# Shaping a nanobody against the enterocin A immunity protein

Target, the enterocin A immunity protein: MGIQNEICTDLLDELNIVKDSDETIMTLKVKNAINEIINRRSYPSHFTNDDIERDLKKLYSNIHDLALYDYNQIGAEGQTSHSSNGTSRTWKDREDCLKGVFAWAGF

Starting nanobody: QVQLQESGGGLVQAGGSLRLSCAASGSTSSIILMGWYRQAPGKQRELVAVIQDGGTVYADSVKGRFTISRDNAKNTVYLQMDSLRPEDTAVYYCNAFASTGGYFDYWGQGTQVTVSS

Predicted complex (target, then binder):
């Protein structure tokens, strides 16, 4: 079972999500989190999908937390729910999910 | 590998309707999410709608006007676009996300939708 399915299943269970539209929203948030992390990792062009998935499994907590963060911000994307200083604080909290996710430094 | 072919774009007057189609071929059993994105000139590509088994999600700007649907027998996703506005003018891209032993974000070539006032 791939890391996307594992994380999505865990998040649906953690949040007790049962409504089909909410499951689809979570699937989208996990996909977006994976894509953002892949972009930050900048894997070499010779990496196979298996190489990428092996690395993504090591980044489970980053993907999980980023997807959860973005899921909880539905309707708040663009800072509307955090009025005054929420935008700055929201960005800092979100970047905590990406702690340790650096560009790939090897072959 | 998954290949995506869009069709159904064109020129339409404001208030009109179009139906986009996206036929998927290849390793389609690995697809977990399909959808439509759009990109207007000089803007970033943005989500329009996505569909999974049992669920759909729409961008706020298209809710109530656009409907995404899927024909599993044909591996085809449709976007019914009603009450079209000039701001809906964009290249519309089909997207499929597959996650069986790897991660692939597949994109179609795009189909132009132009809404004239």
């Amino acid at each position: 079972m791939g890391i996307q399915n594992e994380i999505c299943t865990d998040l649906l269970d953690e949040l007790n999500i049962v409504k089909d539209s909410d499951e689809t929203i979570m699937t989208l948030k996990v996909k977006n989190a994976i894509n953002e992390i892949i972009n930050r990792r900048s894997y070499p062009s010779h990496f196979t999908n298996d190489d990428i998935e092996r690395d993504l499994k090591k980044l489970y907590s980053n993907i999980h937390d980023l997807a959860l963060y973005d899921y909880n911000q539905i309707g708040a994307e663009g800072q509307t729910s955090h009025s005054s200083n929420g935008t700055s604080r929201t960005w800092k909290d979100r970047e905590d999910c990406l702690k340790g996710v650096f560009a790939w430094a090897g072959f | 590998q998954v290949q995506l072919q869009e069709s159904g774009g064109g020129l339409v007057q404001a208030g009109g309707s179009l139906r986009l189609s996206c036929a998927a071929s290849g390793s389609t059993s690995s697809i977990i999410l399909m959808g439509w994105y759009r990109q207007a000139p000089g803007k970033q590509r943005e989500l329009v709608a996505v569909i999974q088994d049992g669920g759909t999600v729409y961008a706020d700007s298209v809710k109530g006007r656009f409907t995404i649907s899927r024909d599993n027998a044909k591996n085809t996703v449709y976007l019914q676009m009603d009450s079209l506005r000039p701001e809906d003018t964009a290249v519309y891209y089909c997207n499929a996300f597959a996650s069986t032993g790897g991660y692939f974000d597949y994109w179609g070539q795009g189909t132009q939708v132009t809404v004239s006032s």

The site was largely helical. It combined nonpolar target residues (I3, I25, L28, I34, L56) with acidic D20, E23 and E53, basic K31, and polar Q4, T24, N35 and N49. Nothing was tested at the bench: all structures and binding effects were computed.

Each mutant was built on, and compared with, the best design so far, called the template. Swapped positions belong to the nanobody, and the residues they touched belong to the target. Numbering is sequential along each chain, not an antibody scheme.

## The loops facing the target's N49 and Q4

The first mutant made three swaps in CDR3: T to S at position 100, G to P at 101 and F to E at 104. T100 had no stable contact, G101 grazed N49, D50 and E53, and F104 rested on N49. Taken together, the swaps were predicted to favor binding, and this became the template. P101 now lay against N49 and the binder's S99 reached Q4, while S100 and E104 held no lasting contact. Proline may have stiffened the loop, but no swap could be credited alone.

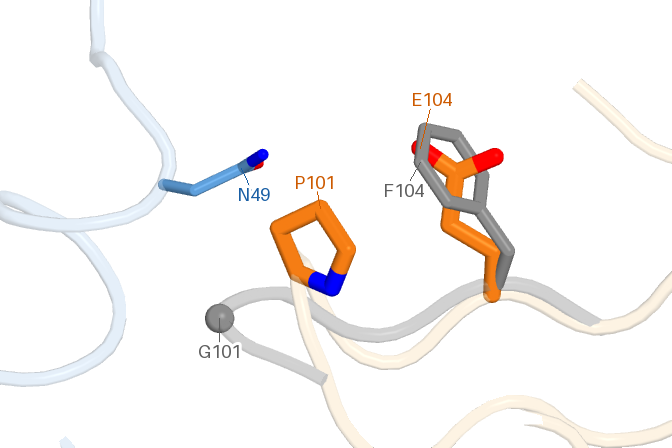
G to P at 101 and F to E at 104 near the target's N49, with the old binder laid onto the new pose; in close-ups, old side chains are gray, new ones orange and target residues blue. Each close-up shows one of several predicted models, with close polar atoms joined by dashes; the description keeps to bonds found in a majority of the models.

In CDR1, I to Q at position 32 replaced a side chain that packed against Q4. Under this swap, interaction with the target was expected to be strongly disfavored. Q32 only brushed Q4 and N5, suggesting that a flexible amide covered this surface less well than a branched hydrocarbon.

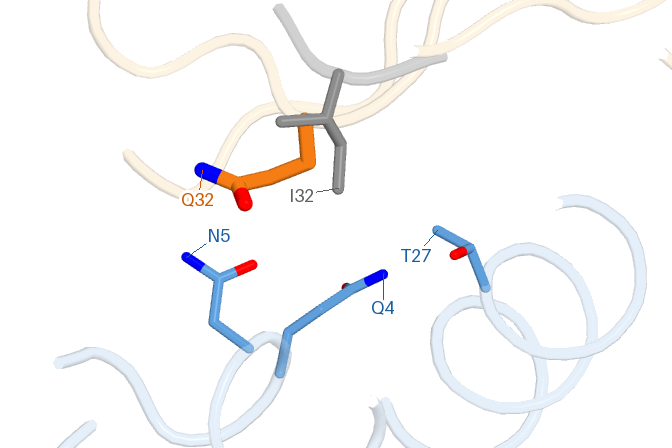
I to Q at 32, with the target's Q4, N5 and T27.

## The CDR2 turn and position 103

G to D at position 54 came with G to E at 55. Both glycines lay lightly against D20, and G55 also skimmed S21 and T24. The mutant's modelled binding fell far below the template's. D54 found no steady partner. E55 hydrogen-bonded to the S21 backbone but pressed against D20, so repulsion between like charges was a likely cost.

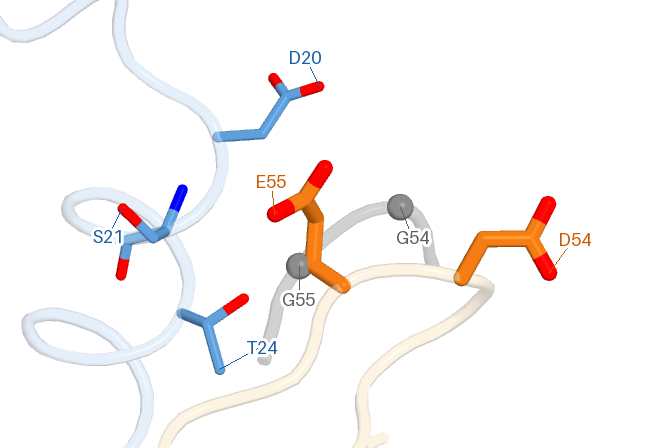
G to D at 54 and G to E at 55, with the target's D20, S21 and T24.

Next came L to R at position 33 and Y to V at 103. L33 packed against T27, L28 and K31. Y103 nestled among I3, Q4, I34, I38, E53 and L56, hydrogen-bonding to E53 and the I3 backbone. The predicted interaction suffered greatly, and no reliable pose emerged. Arginine may have been repelled by K31, and valine was probably too short for the pocket.

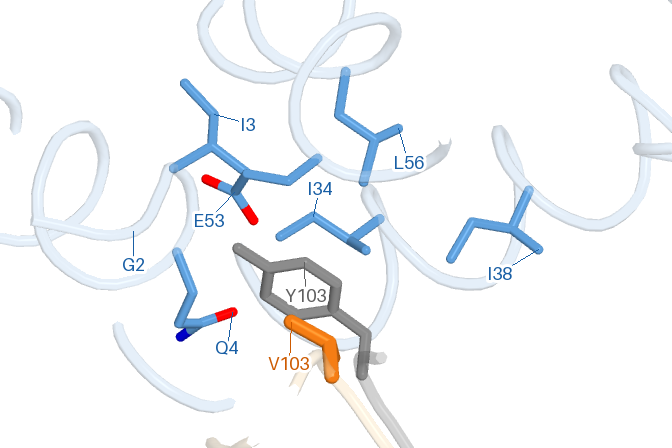
Y to V at 103, laid onto the template's pose, with the target's I3, I34, E53 and L56.

G to K at position 54 was paired with P to G at 101, changing the residues that grazed D20 and packed on N49, respectively. The pair appeared to favor binding in the model and was carried forward as the template. K54 lay against D20 and formed a salt bridge with E23, while the backbone of the binder's G102 hydrogen-bonded to N49. A positive charge plausibly suited the acidic patch, though the restored glycine may also have helped.

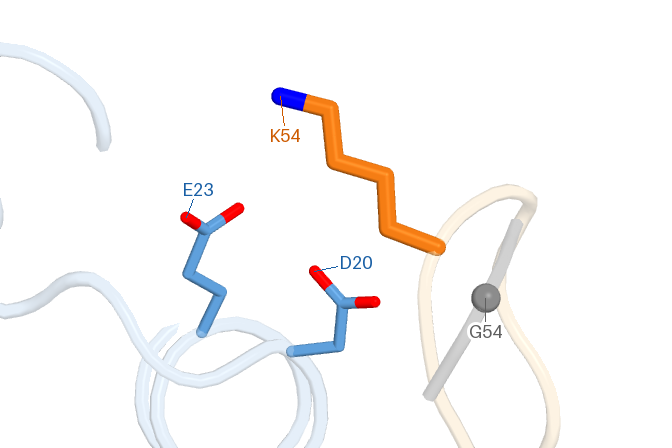
G to K at 54, with the target's D20 and E23.

K to G at position 54 and Y to F at 103 removed the amine that paired with E23 and the hydroxyl of the tyrosine bonded to E53. Binding was predicted to be heavily disfavored, and the mutant could not be placed with confidence. Either polar group, or both, may have mattered.

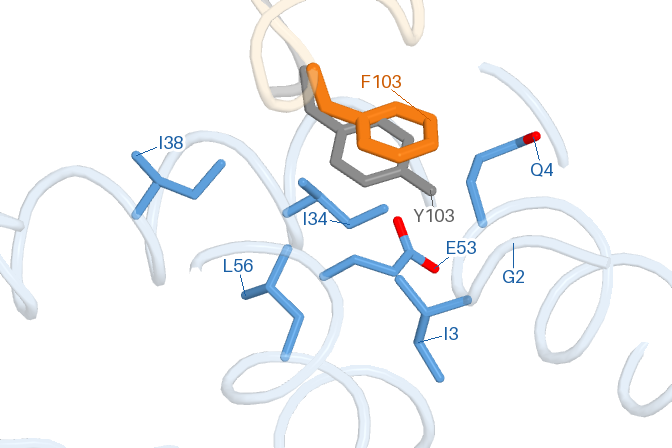
Y to F at 103, laid onto the template's pose, with the target's I3, I34, E53 and L56.

## CDR3 and its flanking loops

The next mutant combined G to S at position 55, F to I at 97 and G to P at 101. The G55 backbone hydrogen-bonded to T24, F97 leaned on K31, and G101 grazed N49. Its computed binding trailed the template's by a wide margin, with no dependable pose. Since an earlier template had carried P101, crowding at 55 or the lost ring at 97 seemed likelier causes.

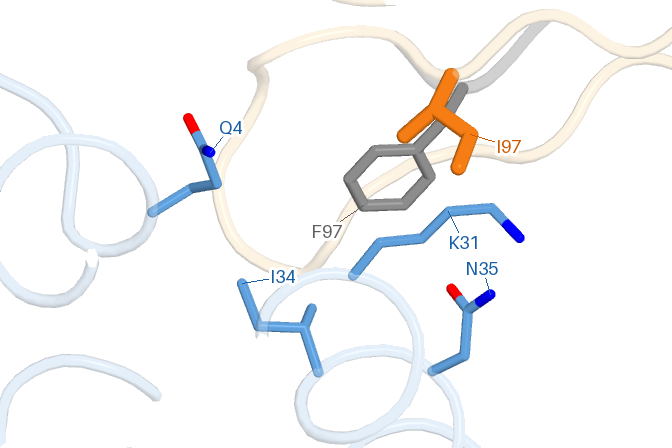
F to I at 97, laid onto the template's pose, with the target's Q4, K31, I34 and N35.

G to W at position 101, Y to L at 103 and D to N at 105 altered the light N49 contact, the pocket tyrosine, and an aspartate that formed a salt bridge with K31 and a hydrogen bond with N35. The modelled interaction suffered badly. W101 merely brushed D50, L103 packed only on I34, and N105 scarcely reached K31 or N35. Underfilling the pocket and losing the charge pair probably both hurt.

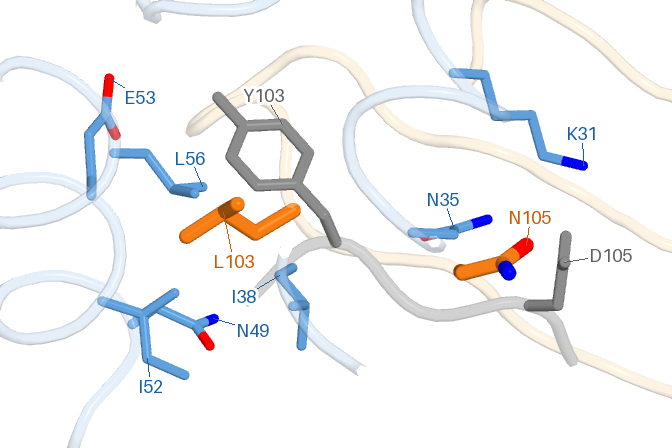
Y to L at 103 and D to N at 105, with the target's K31, N35, I38 and L56.

T to I at position 56, S to P at 99 and D to E at 105 followed. T56 skimmed S21 and T24, S99 skimmed N49, and D105 held K31 and N35. As a set, the swaps appeared to disfavor predicted binding. I56 stayed peripheral, P99 packed on Q4, and E105 kept both polar links. The binder's G102 lost its bond to N49, perhaps because proline or the longer acid shifted the loop.

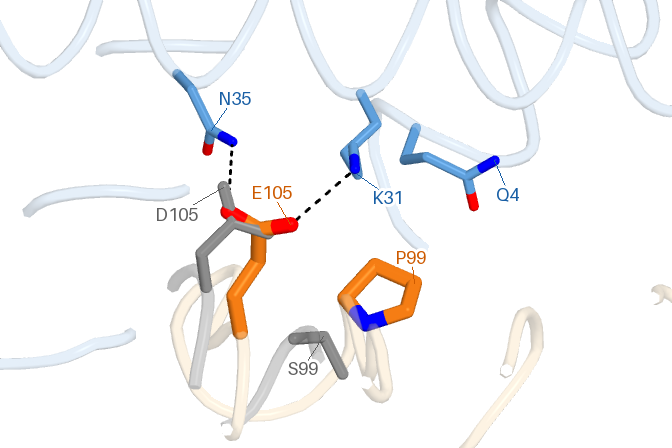
D to E at 105 and S to P at 99, with the target's Q4, K31 and N35.

I to H at position 32 again changed the residue resting on Q4. Under this swap, interaction was expected to be disfavored. H32 still packed on Q4 and added a hydrogen bond to N5, so the contacts did not explain the decline. As with glutamine, burying a polar group may have cost more than it returned.

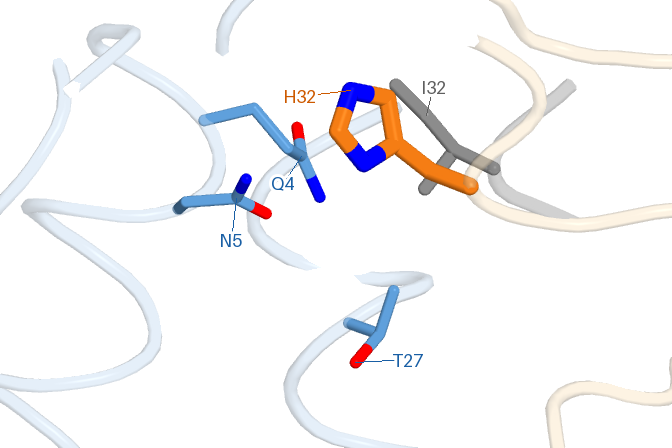
I to H at 32, with the target's Q4, N5 and T27.

Another mutant carried L to M at position 33, G to A at 55 and Y to H at 103. L33 touched L28, G55 bonded to T24, and Y103 filled its pocket. In prediction, it greatly underperformed the template. M33 spread across T24, T27 and L28, but A55 met D20 and lost the T24 bond. H103 shifted toward N49 and I52, leaving I3, Q4 and I34, which suggested that the smaller ring could not span the pocket.

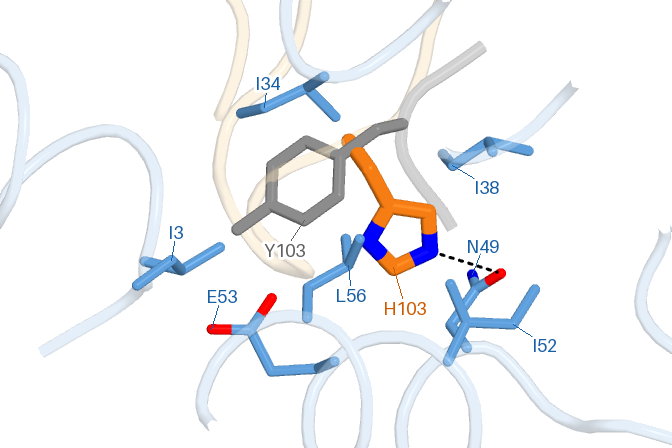
Y to H at 103, with the target's I3, I34, N49, I52 and E53.

K to T at position 54 and G to P at 101 replaced the partner of D20 and E23 and the glycine beside N49. The computed interaction suffered. T54 and P101 only grazed D20 and N49, respectively. Loss of the salt bridge was a plausible reason, although proline's share could not be separated.

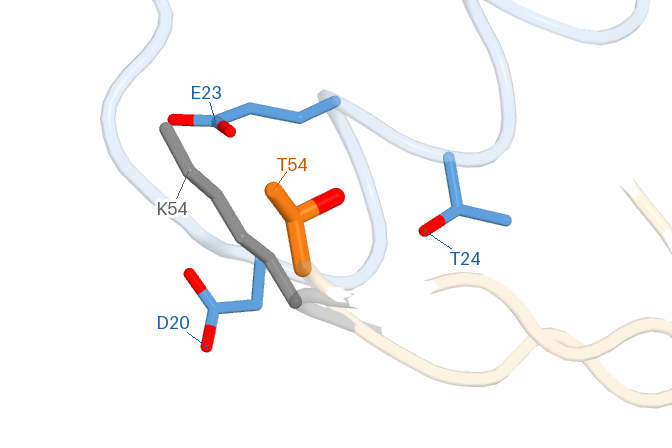
K to T at 54, with the target's D20, E23 and T24.

## Around the target's K31, N49 and L28

F to W at position 97 enlarged the ring that leaned on K31. Taken on its own, the swap was predicted to favor binding, and the mutant became the template. W97 packed against Q4, K31 and I34 and hydrogen-bonded to N35. The broader indole, with its NH donor, apparently outweighed the loss of the bond between the binder's Y103 and the I3 backbone.

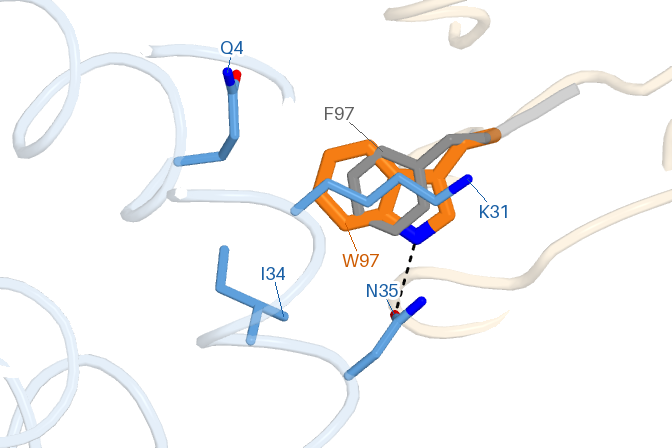
F to W at 97, with the target's Q4, K31, I34 and N35.

S to A at position 99 trimmed a residue that hardly reached N49. Interaction was expected to be essentially unaffected, and the template was kept. A99 had no steady contact, implying that the hydroxyl had contributed little.

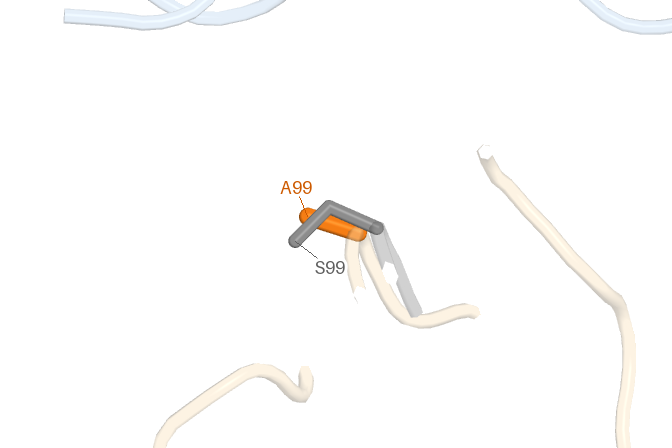
S to A at 99, with no target residue close enough to draw.

G to E at position 101 changed a residue whose backbone now hydrogen-bonded to N49. The mutant's modelled binding paralleled the template's, so the swap was not retained. E101 only brushed N49, while the binder's K54 regained its intermittent salt bridge with E23, perhaps compensating.

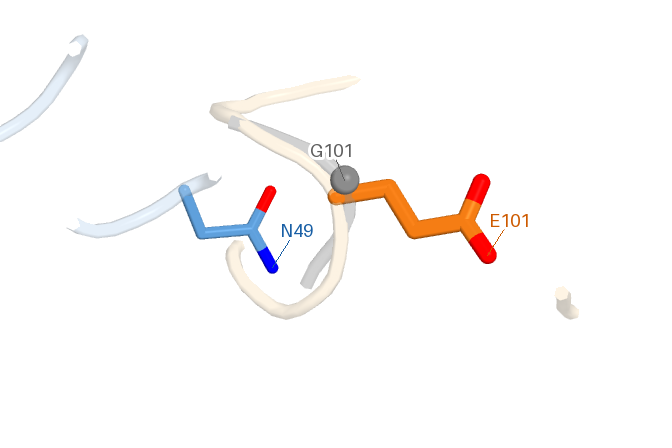
G to E at 101, with the target's N49.

In CDR2, V to P at position 50 accompanied V to I at 57. Both valines touched L28, and V57 also covered T24 and I25. The predicted interaction was little changed, and the template stood. P50 packed on T24 and I57 on I25, seemingly trading one set of nonpolar contacts for another.

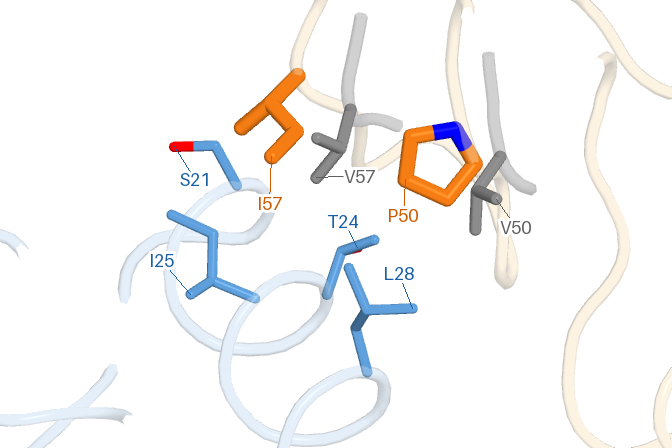
V to P at 50 and V to I at 57, with the target's T24, I25 and L28.

S to R at position 99 put a long, charged side chain in place of the serine skimming N49. Taken alone, it appeared binding-neutral in the model and was not kept. R99 just grazed N49 and E53 without a salt bridge, consistent with a tolerant position at the rim.

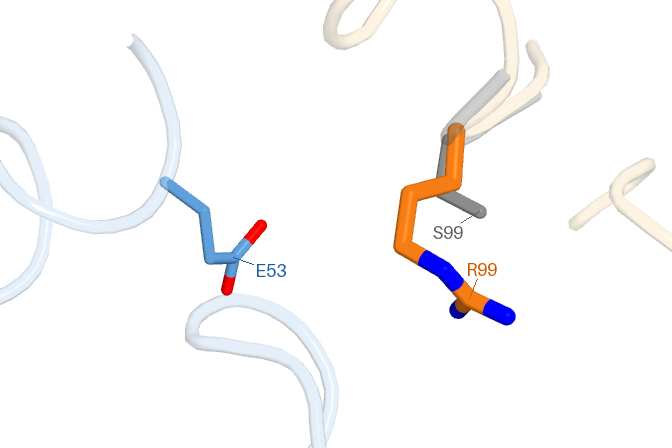
S to R at 99, with the target's E53.

## What the target's surface asks of a binder

The best design, predicted to bind far better than the start, was the mutant that introduced W97: QVQLQESGGGLVQAGGSLRLSCAASGSTSSIILMGWYRQAPGKQRELVAVIQDKGTVYADSVKGRFTISRDNAKNTVYLQMDSLRPEDTAVYYCNAWASSGGYEDYWGQGTQVTVSS

It carried G to K at 54, F to W at 97, T to S at 100 and F to E at 104.

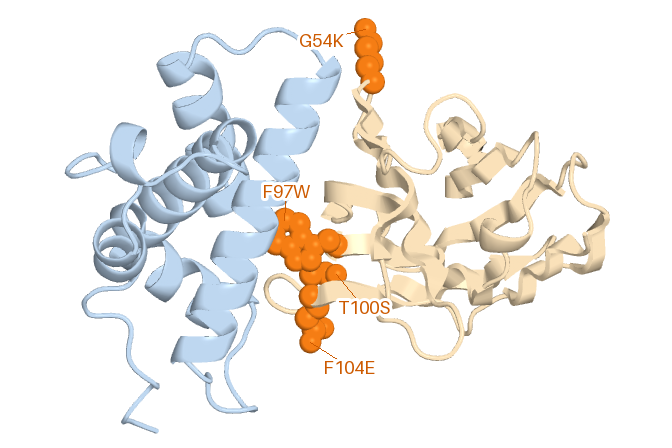
The final complex, with the target pale blue, the binder pale orange and side chains that differ from the start as orange spheres.

The predictions favored a core of large aromatics and one charge pair: W97 against the target's Q4, K31, I34 and N35, Y103 in the pocket lined by I3, I34, I38, E53 and L56, and an acid at 105 facing K31. Only tryptophan's benefit was isolated; every mutant lacking Y103 fared far worse but also carried other swaps.

Around this core, the predictions favored isoleucine at 32 and nonpolar residues at 33, 50 and 57, over the target's T24 to L28 stretch. Glycine seemed safest at 55, and lysine suited 54, although its salt bridge was not a steady feature of the final model. Positions 99 and 101 tolerated some variation. The changes to avoid, as modelled, were polar residues at 32, acids near the target's D20, smaller side chains at 103 and, probably, loss of the charge at 105.